User: The surface this minibinder covers on the gammaproteobacterial UPF0125 protein RNAN_3361 spans several strands, their neighboring loops and a helix.

Target sequence: MAEQITVEVAYALPERQSLLTVSVSKSATVQQIIEQSGILQQFADIDLNQQKVGIWSRPVKLTDTVKAGDRIEIYRPLIADPKDLRRRRAEKAKEEGRADKVTGGRPHEVKADSGS

Starting binder, 82 residues: SDEEFEKLLDKEVAKKLIKKVLKGDKEAIKVLLKFVKEAEDDEVQLFFQQNGLPFGKQSSLYYTFRLSKSVEEAKEKLKKIQ

A model of the two together, with the target as the first chain:
């Protein structure tokens, strides 16, 4: 009864990503597979109570089982705003040119310009 | 190039490229692999967010192109998403 199948677990941050291959019982749940994979030890920011998971784009529950060849994907919100990104690109170009920046704070979100 | 990547940040260009990618067009897949490899990650995220697909599909495509090392690998993985 100990039939083993091979599946993958994937997660990515902007600066790094991991794709782990796991051999599991075909009765293992998505949650058990994620926990057995070691990915939670590689990425401390993963919280399965808050994050959605899927298999090849299809949303799944942590209690679902899997098939051989499935890639379990732990989703991080894809958050980008074209206006914000365009603004940041313009600011970065100014910082490279530096001569255009005369004074003052950064348009980040904090105006804690103490004048130090 | 930054100019070519800037075009991919346009919503309509992104939608057209994704349609070709989902059909398995090898040249489109090659373009997207280069973009994901070479562009800033928030530019890549914007591309996938604005293509009009459901969140799960956006995310799975993002992972597919972040993780694939070749056109052939990406094309094989895309079959599983379709």
């Amino acid at each position: 009864m100990a039939e083993q199948i091979t599946v993958e677990v994937a997660y990515a941050l902007p600066e790094r990503q991991s794709l782990l291959t796991v051999s599991v019982s075909k009765s293992a749940t998505v949650q058990q597979i994620i926990e057995q994979s070691g990915i939670l030890q590689q990425f401390a920011d993963i919280d399965l109570n808050q994050q959605k998971v899927g298999i090849w784009s299809r949303p799944v529950k942590l209690t679902d089982t899997v098939k051989a060849g499935d890639r379990i994907e732990i989703y991080r919100p894809l958050i980008a705003d074209p206006k914000d990104l365009r603004r940041r690109r313009a600011e970065k170009a100014k910082e490279e040119g530096r001569a255009d920046k005369v004074t003052g704070g950064r348009p980040h979100e904090v105006k804690a310009d103490s004048g130090s | 190039s930054d100019e070519e990547f800037e075009k991919l940040l346009d919503k309509e260009v992104a939608k057209k490229l994704i349609k070709k990618v989902l059909k398995g067009d090898k040249e489109a897949i090659k373009v997207l692999l280069k973009f994901v490899k070479e562009a800033e990650d928030d530019e890549v995220q914007l591309f996938f967010q604005q293509n009009g697909l459901p969140f799960g599909k956006q995310s799975s495509l993002y992972y597919t192109f972040r993780l694939s090392k070749s056109v052939e690998e990406a094309k094989e993985k895309l079959k599983k998403i379709q």

How should I read the comparisons?

Model: Every structure and outcome here is a computed prediction, with nothing measured in an assay. Each variant carries substitutions in the binder and is compared with the reference, the best design so far.

User: What about glycine 56 to alanine with serine 59 to glutamine, in helix 5? Gly56 grazes target Ser57 and Tyr75, and Ser59 rests against that tyrosine.

Model: This variant is predicted to bind better and becomes the reference. Ala56 nestles against target Ser57, Arg58, Pro59 and Tyr75, while Gln59 keeps the tyrosine contact. The added methyl may fill a gap and steady the helix, though either substitution could be responsible.

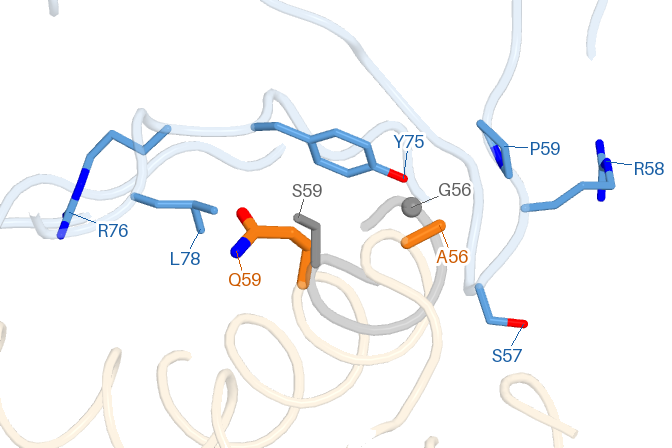
Glycine 56 to alanine and serine 59 to glutamine near target Ser57 and Tyr75, with old side chains gray, new ones orange and target residues blue. The close-ups each come from a single predicted structure, whose polar contacts are dashed; some don't hold up in repeat predictions, and the text doesn't count them.

User: And phenylalanine 5 to tryptophan with serine 60 to proline? Phe5, in helix 1, brushes target Arg89. Ser60, in helix 5, hydrogen-bonds to target Ser57, Arg71 and Glu73.

Model: Predicted binding is far worse, so neither is kept. Trp5 finds no lasting contact, and Pro60 touches target Trp56, Ser57 and Tyr75 without those hydrogen bonds. Proline lacks both a hydroxyl and a backbone NH, making it the likelier culprit.

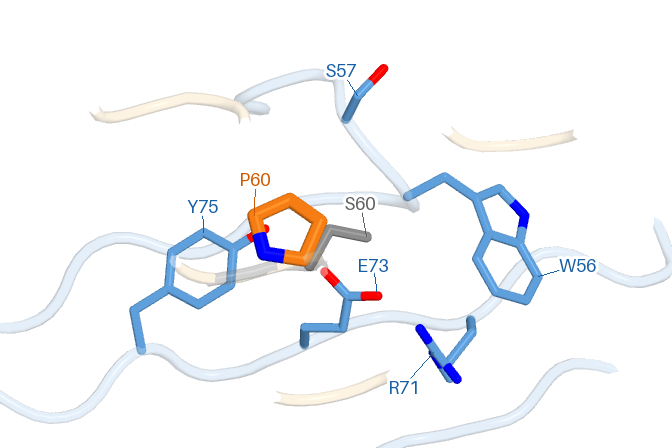
Serine 60 to proline among target Ser57, Arg71 and Glu73.

User: How do glutamate 43 to aspartate and tyrosine 62 to arginine fare? Glu43, in helix 4, touches target Leu85 and pairs with Arg89; Tyr62, in helix 5, meets target Ala12.

Model: They are predicted to bind about as well as the reference, which stands. Asp43 keeps the salt bridge, and Arg62 approaches the similarly charged target Arg76. New contacts elsewhere may offset that repulsion.

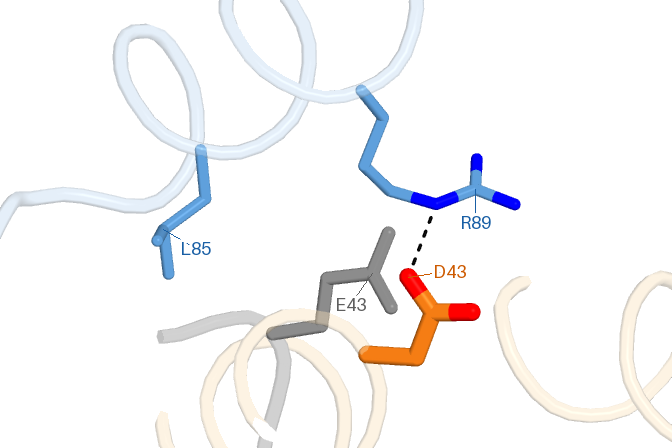
Glutamate 43 to aspartate beside target Leu85 and Arg89.

User: What of aspartate 2 to glutamate with alanine 56 to serine? Asp2, in helix 1, pairs with target Arg89, and Ala56 sits against target Pro59 and Tyr75.

Model: Expected binding hardly changes, and neither carries forward. Glu2 adds a salt bridge to target Lys92, and Ser56 hydrogen-bonds to target Ser57's backbone. These bonds may only repay the cost of displacing water.

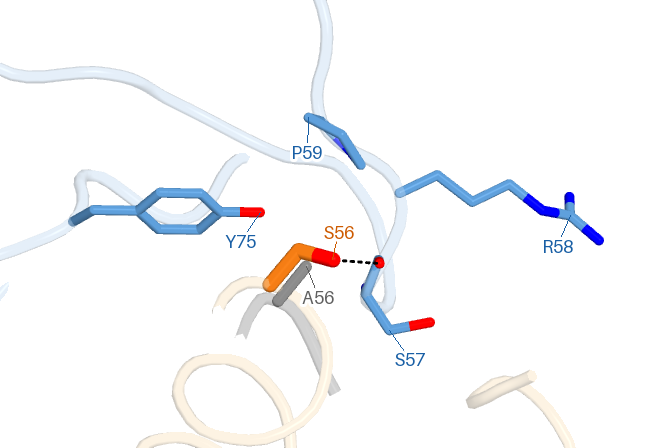
Alanine 56 to serine near target Ser57, Pro59 and Tyr75.

User: Consider glutamine 45 to methionine, in helix 4. Gln45 only skims target Arg76 and Ile79.

Model: Methionine is predicted to bind better and joins the reference. It lies against both residues, and binder Gln49, Gln59 and Tyr62 gain hydrogen bonds to that same loop. Its flexible, nonpolar chain probably suits the isoleucine and the arginine's carbon stem.

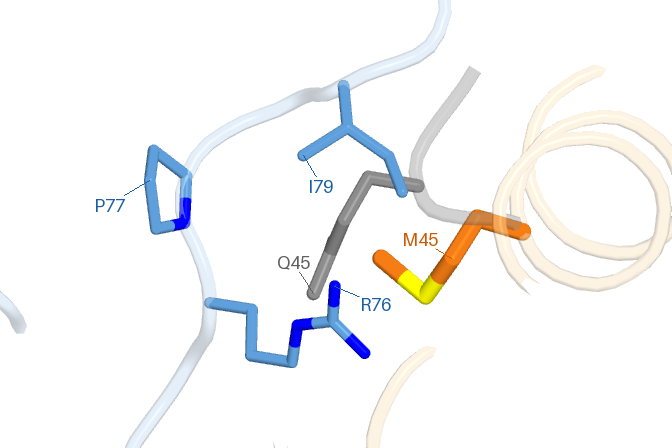
Glutamine 45 to methionine beside target Arg76 and Ile79.

User: And aspartate 42 to isoleucine, also in helix 4? Asp42 leans on target Leu85.

Model: The variant is predicted to bind worse and is dropped. Ile42 reaches target Asp84, Leu85 and Arg88, but binder Gln49 and Phe55 lose their hold on target Leu78. The branched side chain may shift the binder away from that loop.

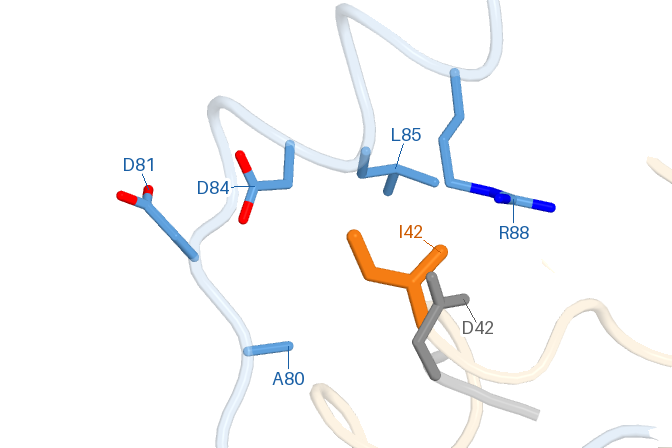
Aspartate 42 to isoleucine near target Asp84, Leu85 and Arg88, with the old binder overlaid on the new pose.

User: Next door, what does aspartate 41 to glutamate do? Asp41 touches target Pro14 and forms a salt bridge with Arg76.

Model: It leaves predicted binding about level, so aspartate stays. Glu41 makes both contacts, suggesting that either length of acid can serve.

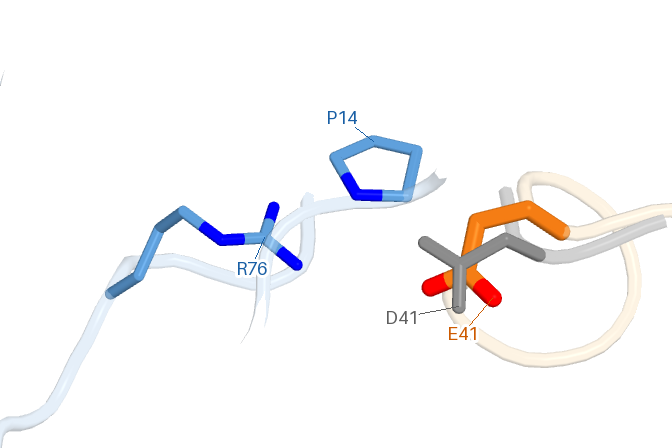
Aspartate 41 to glutamate by target Pro14 and Arg76, with the old binder overlaid on the new pose.

User: What about tyrosine 62 to phenylalanine? Tyr62 contacts target Ala12 and now hydrogen-bonds to Arg76.

Model: The two are predicted to bind similarly, and tyrosine remains. Phe62 keeps the alanine contact without the hydrogen bond, so the hydroxyl seems dispensable.

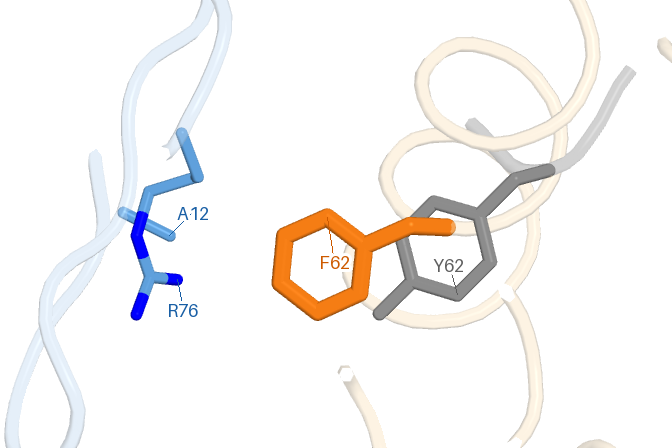
Tyrosine 62 to phenylalanine beside target Ala12 and Arg76.

User: And arginine 66 to threonine, in helix 5? Arg66 hydrogen-bonds to target Gln17 and the Leu13 backbone, but lies near the target's positive Arg76.

Model: Threonine is predicted to bind worse and is set aside. It still touches target Gln17, but both hydrogen bonds disappear, as does binder Leu67's contact with that glutamine. Its short reach or poorer fit in a helix may outweigh any relief from repulsion.

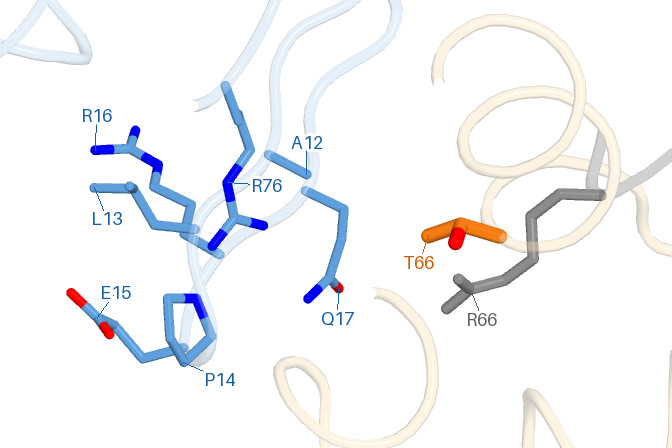
Arginine 66 to threonine near target Leu13, Gln17 and Arg76.

User: How about aspartate 42 to alanine, where the binder meets target Leu85?

Model: No real change in binding is predicted, and the reference holds. Ala42 keeps that contact, which suggests that isoleucine's trouble lies in its shape more than in the missing charge.

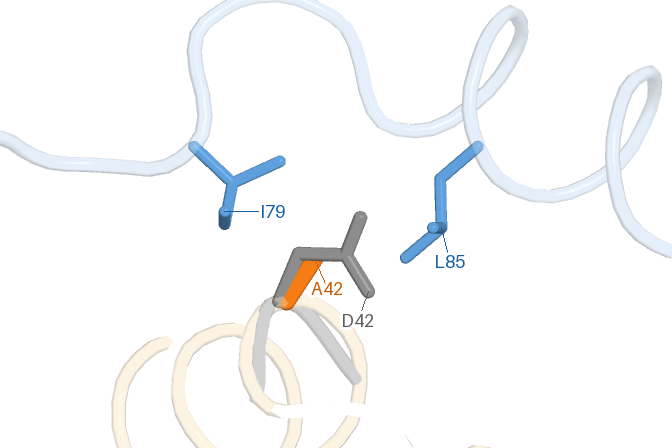
Aspartate 42 to alanine near target Ile79 and Leu85, with the old binder overlaid on the new pose.

User: Take aspartate 42 to glutamate with tyrosine 63 to isoleucine. Asp42 touches target Leu85. Tyr63, in helix 5, lies across the target's strands, hydrogen-bonding to the backbone at Ala12 and Ile74.

Model: Together they are predicted to bind better, and both enter the reference. Glu42 forms a salt bridge with target Arg88. Ile63 gives up the hydrogen bonds and sits against target Glu73 and Tyr75, while binder Arg66 settles onto target Ala12 and Pro14. A compact hydrophobic group may seat the helix better, but its share cannot be separated from the salt bridge's.

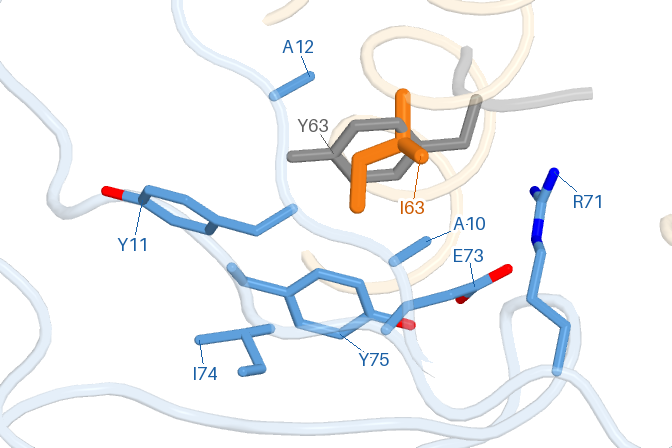
Tyrosine 63 to isoleucine among target Ala12, Glu73 and Tyr75.

User: What follows from glutamate 42 to aspartate with arginine 66 to glutamine? The old residues hold target Arg88, and Ala12 and Pro14, respectively.

Model: Modelled binding is much the same, so neither is adopted. Asp42 also reaches target Arg88, and Gln66 touches target Ala12 and hydrogen-bonds to Gln17. Each plausibly covers its predecessor's role.

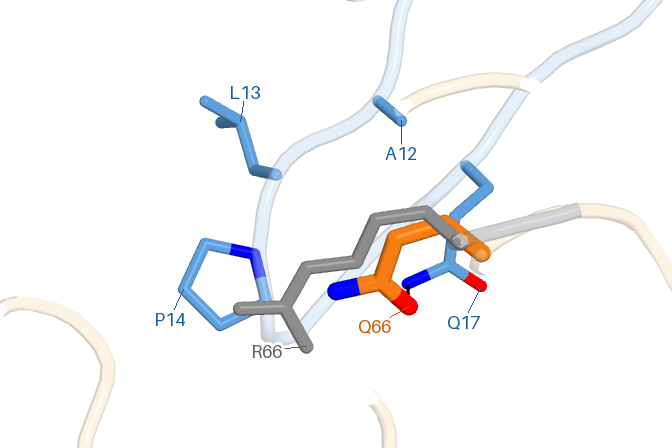
Arginine 66 to glutamine near target Ala12, Pro14 and Gln17.

User: And aspartate 2 to glutamate with glutamate 3 to aspartate? Neither helix 1 residue has a consistent target partner in this reference.

Model: The variant is predicted to bind about equally well, leaving the reference in place. Glu2 just grazes target Arg89 and Asp3 stays free, so these peripheral swaps probably matter little.

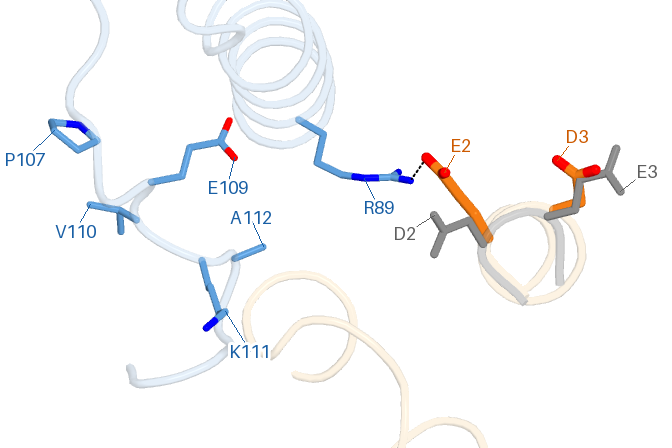
Aspartate 2 to glutamate and glutamate 3 to aspartate, shown with target Arg89.

User: What about leucine 67 to glutamate with lysine 80 to leucine? Leu67, in helix 5, meets target Leu19; Lys80, in helix 6, lies on target Trp56.

Model: This pair is predicted to bind far worse and is discarded. Both contacts persist, and Glu67 even adds a salt bridge to target Arg71, so the contacts alone don't explain it. Burying a charge against leucine may be costly, though Leu80 could also contribute.

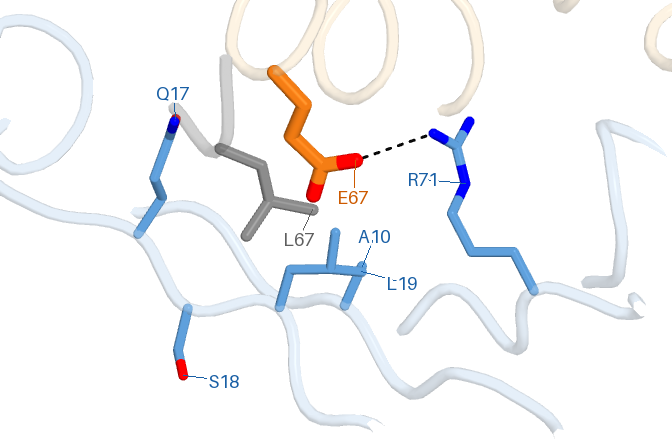
Leucine 67 to glutamate beside target Leu19 and Arg71.

User: How do methionine 45 to valine and serine 60 to aspartate compare? Met45 rests on target Arg76, and Ser60 hydrogen-bonds to target Ser57 and Glu73.

Model: Far worse binding is predicted, and the reference stays. Val45 shifts to target Leu78, Ile79 and Ala80. Asp60 pairs with target Arg71 but crowds the negative Glu73. That repulsion is a plausible cause, although the altered packing at binder position 45 may share the blame.

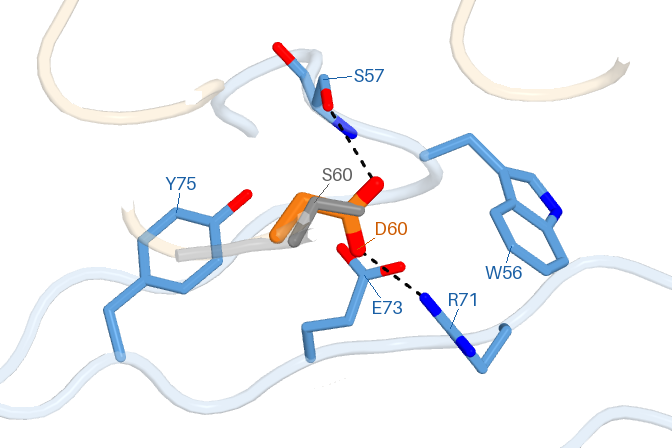
Serine 60 to aspartate among target Ser57, Arg71 and Glu73.

User: And glutamate 43 to serine? Glu43 forms a salt bridge with target Arg89.

Model: Predicted binding holds roughly steady, and glutamate is retained. Ser43 hydrogen-bonds to the same arginine while binder Glu40 picks up the salt bridge, apparently compensating.

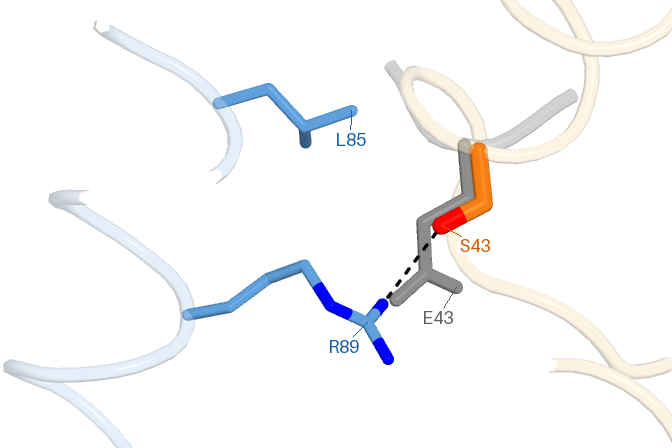
Glutamate 43 to serine near target Leu85 and Arg89.

User: What of methionine 45 to glutamine with arginine 66 to leucine? Met45 contacts target Arg76, and Arg66 covers target Ala12 and Pro14.

Model: They are predicted to bind about like the reference and are not kept. Gln45 makes only glancing contact, while Leu66 covers target Ala12, Pro14 and Gln17. Given methionine's earlier advantage, leucine may be offsetting a loss, but no variant tests it alone.

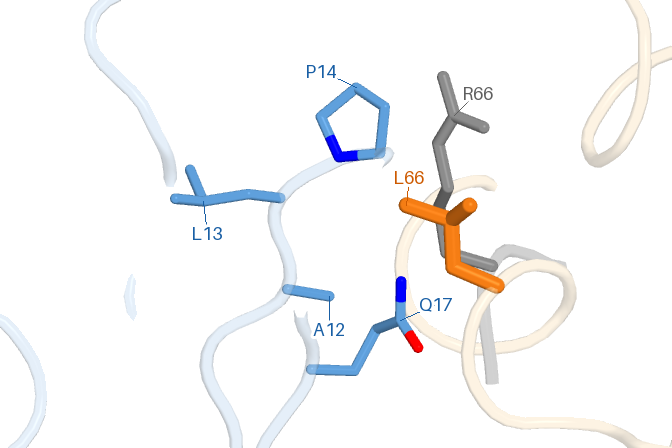
Arginine 66 to leucine beside target Ala12, Pro14 and Gln17.

User: Which design comes out best overall?

Model: The one combining glycine 56 to alanine, serine 59 to glutamine, glutamine 45 to methionine, aspartate 42 to glutamate and tyrosine 63 to isoleucine. It is predicted to bind far better than the start, with a confidently modelled interface.

Its sequence: SDEEFEKLLDKEVAKKLIKKVLKGDKEAIKVLLKFVKEAEDEEVMLFFQQNGLPFAKQQSLYITFRLSKSVEEAKEKLKKIQ

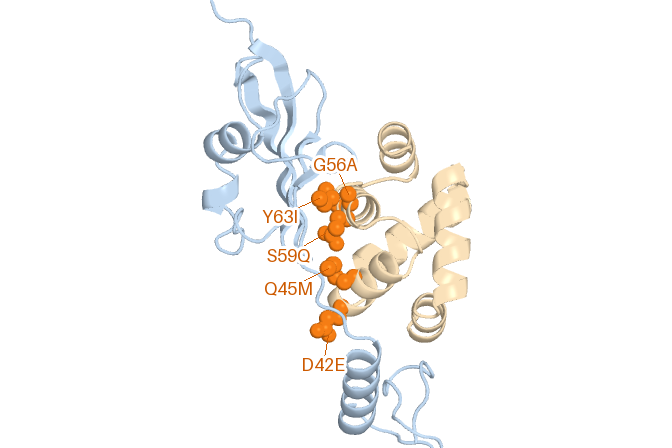
The whole final complex, with the target pale blue, the binder pale orange and side chains that differ from the start as orange spheres.

User: So what does this target want from a binder?

Model: The predictions favor an interface carried by binder helices 4 and 5. In helix 4, acids at 41, 42 and 43 face target Arg76, Arg88 and Arg89, though the charge at 42 or 43 appears individually expendable. Methionine suits 45, the only substitution to improve predicted binding on its own.

In helix 5, they favor a small residue at 56 alongside glutamine at 59, serine at 60 beside target Glu73, isoleucine at 63 together with Glu42, and leucine at 67 against target Leu19. Position 62 is tolerant, and 66 appears to accept arginine, glutamine or leucine.

They argue against isoleucine at 42 and threonine at 66. Proline or aspartate at 60 and glutamate at 67 accompany the largest predicted losses and look best avoided, although each comes with a second substitution.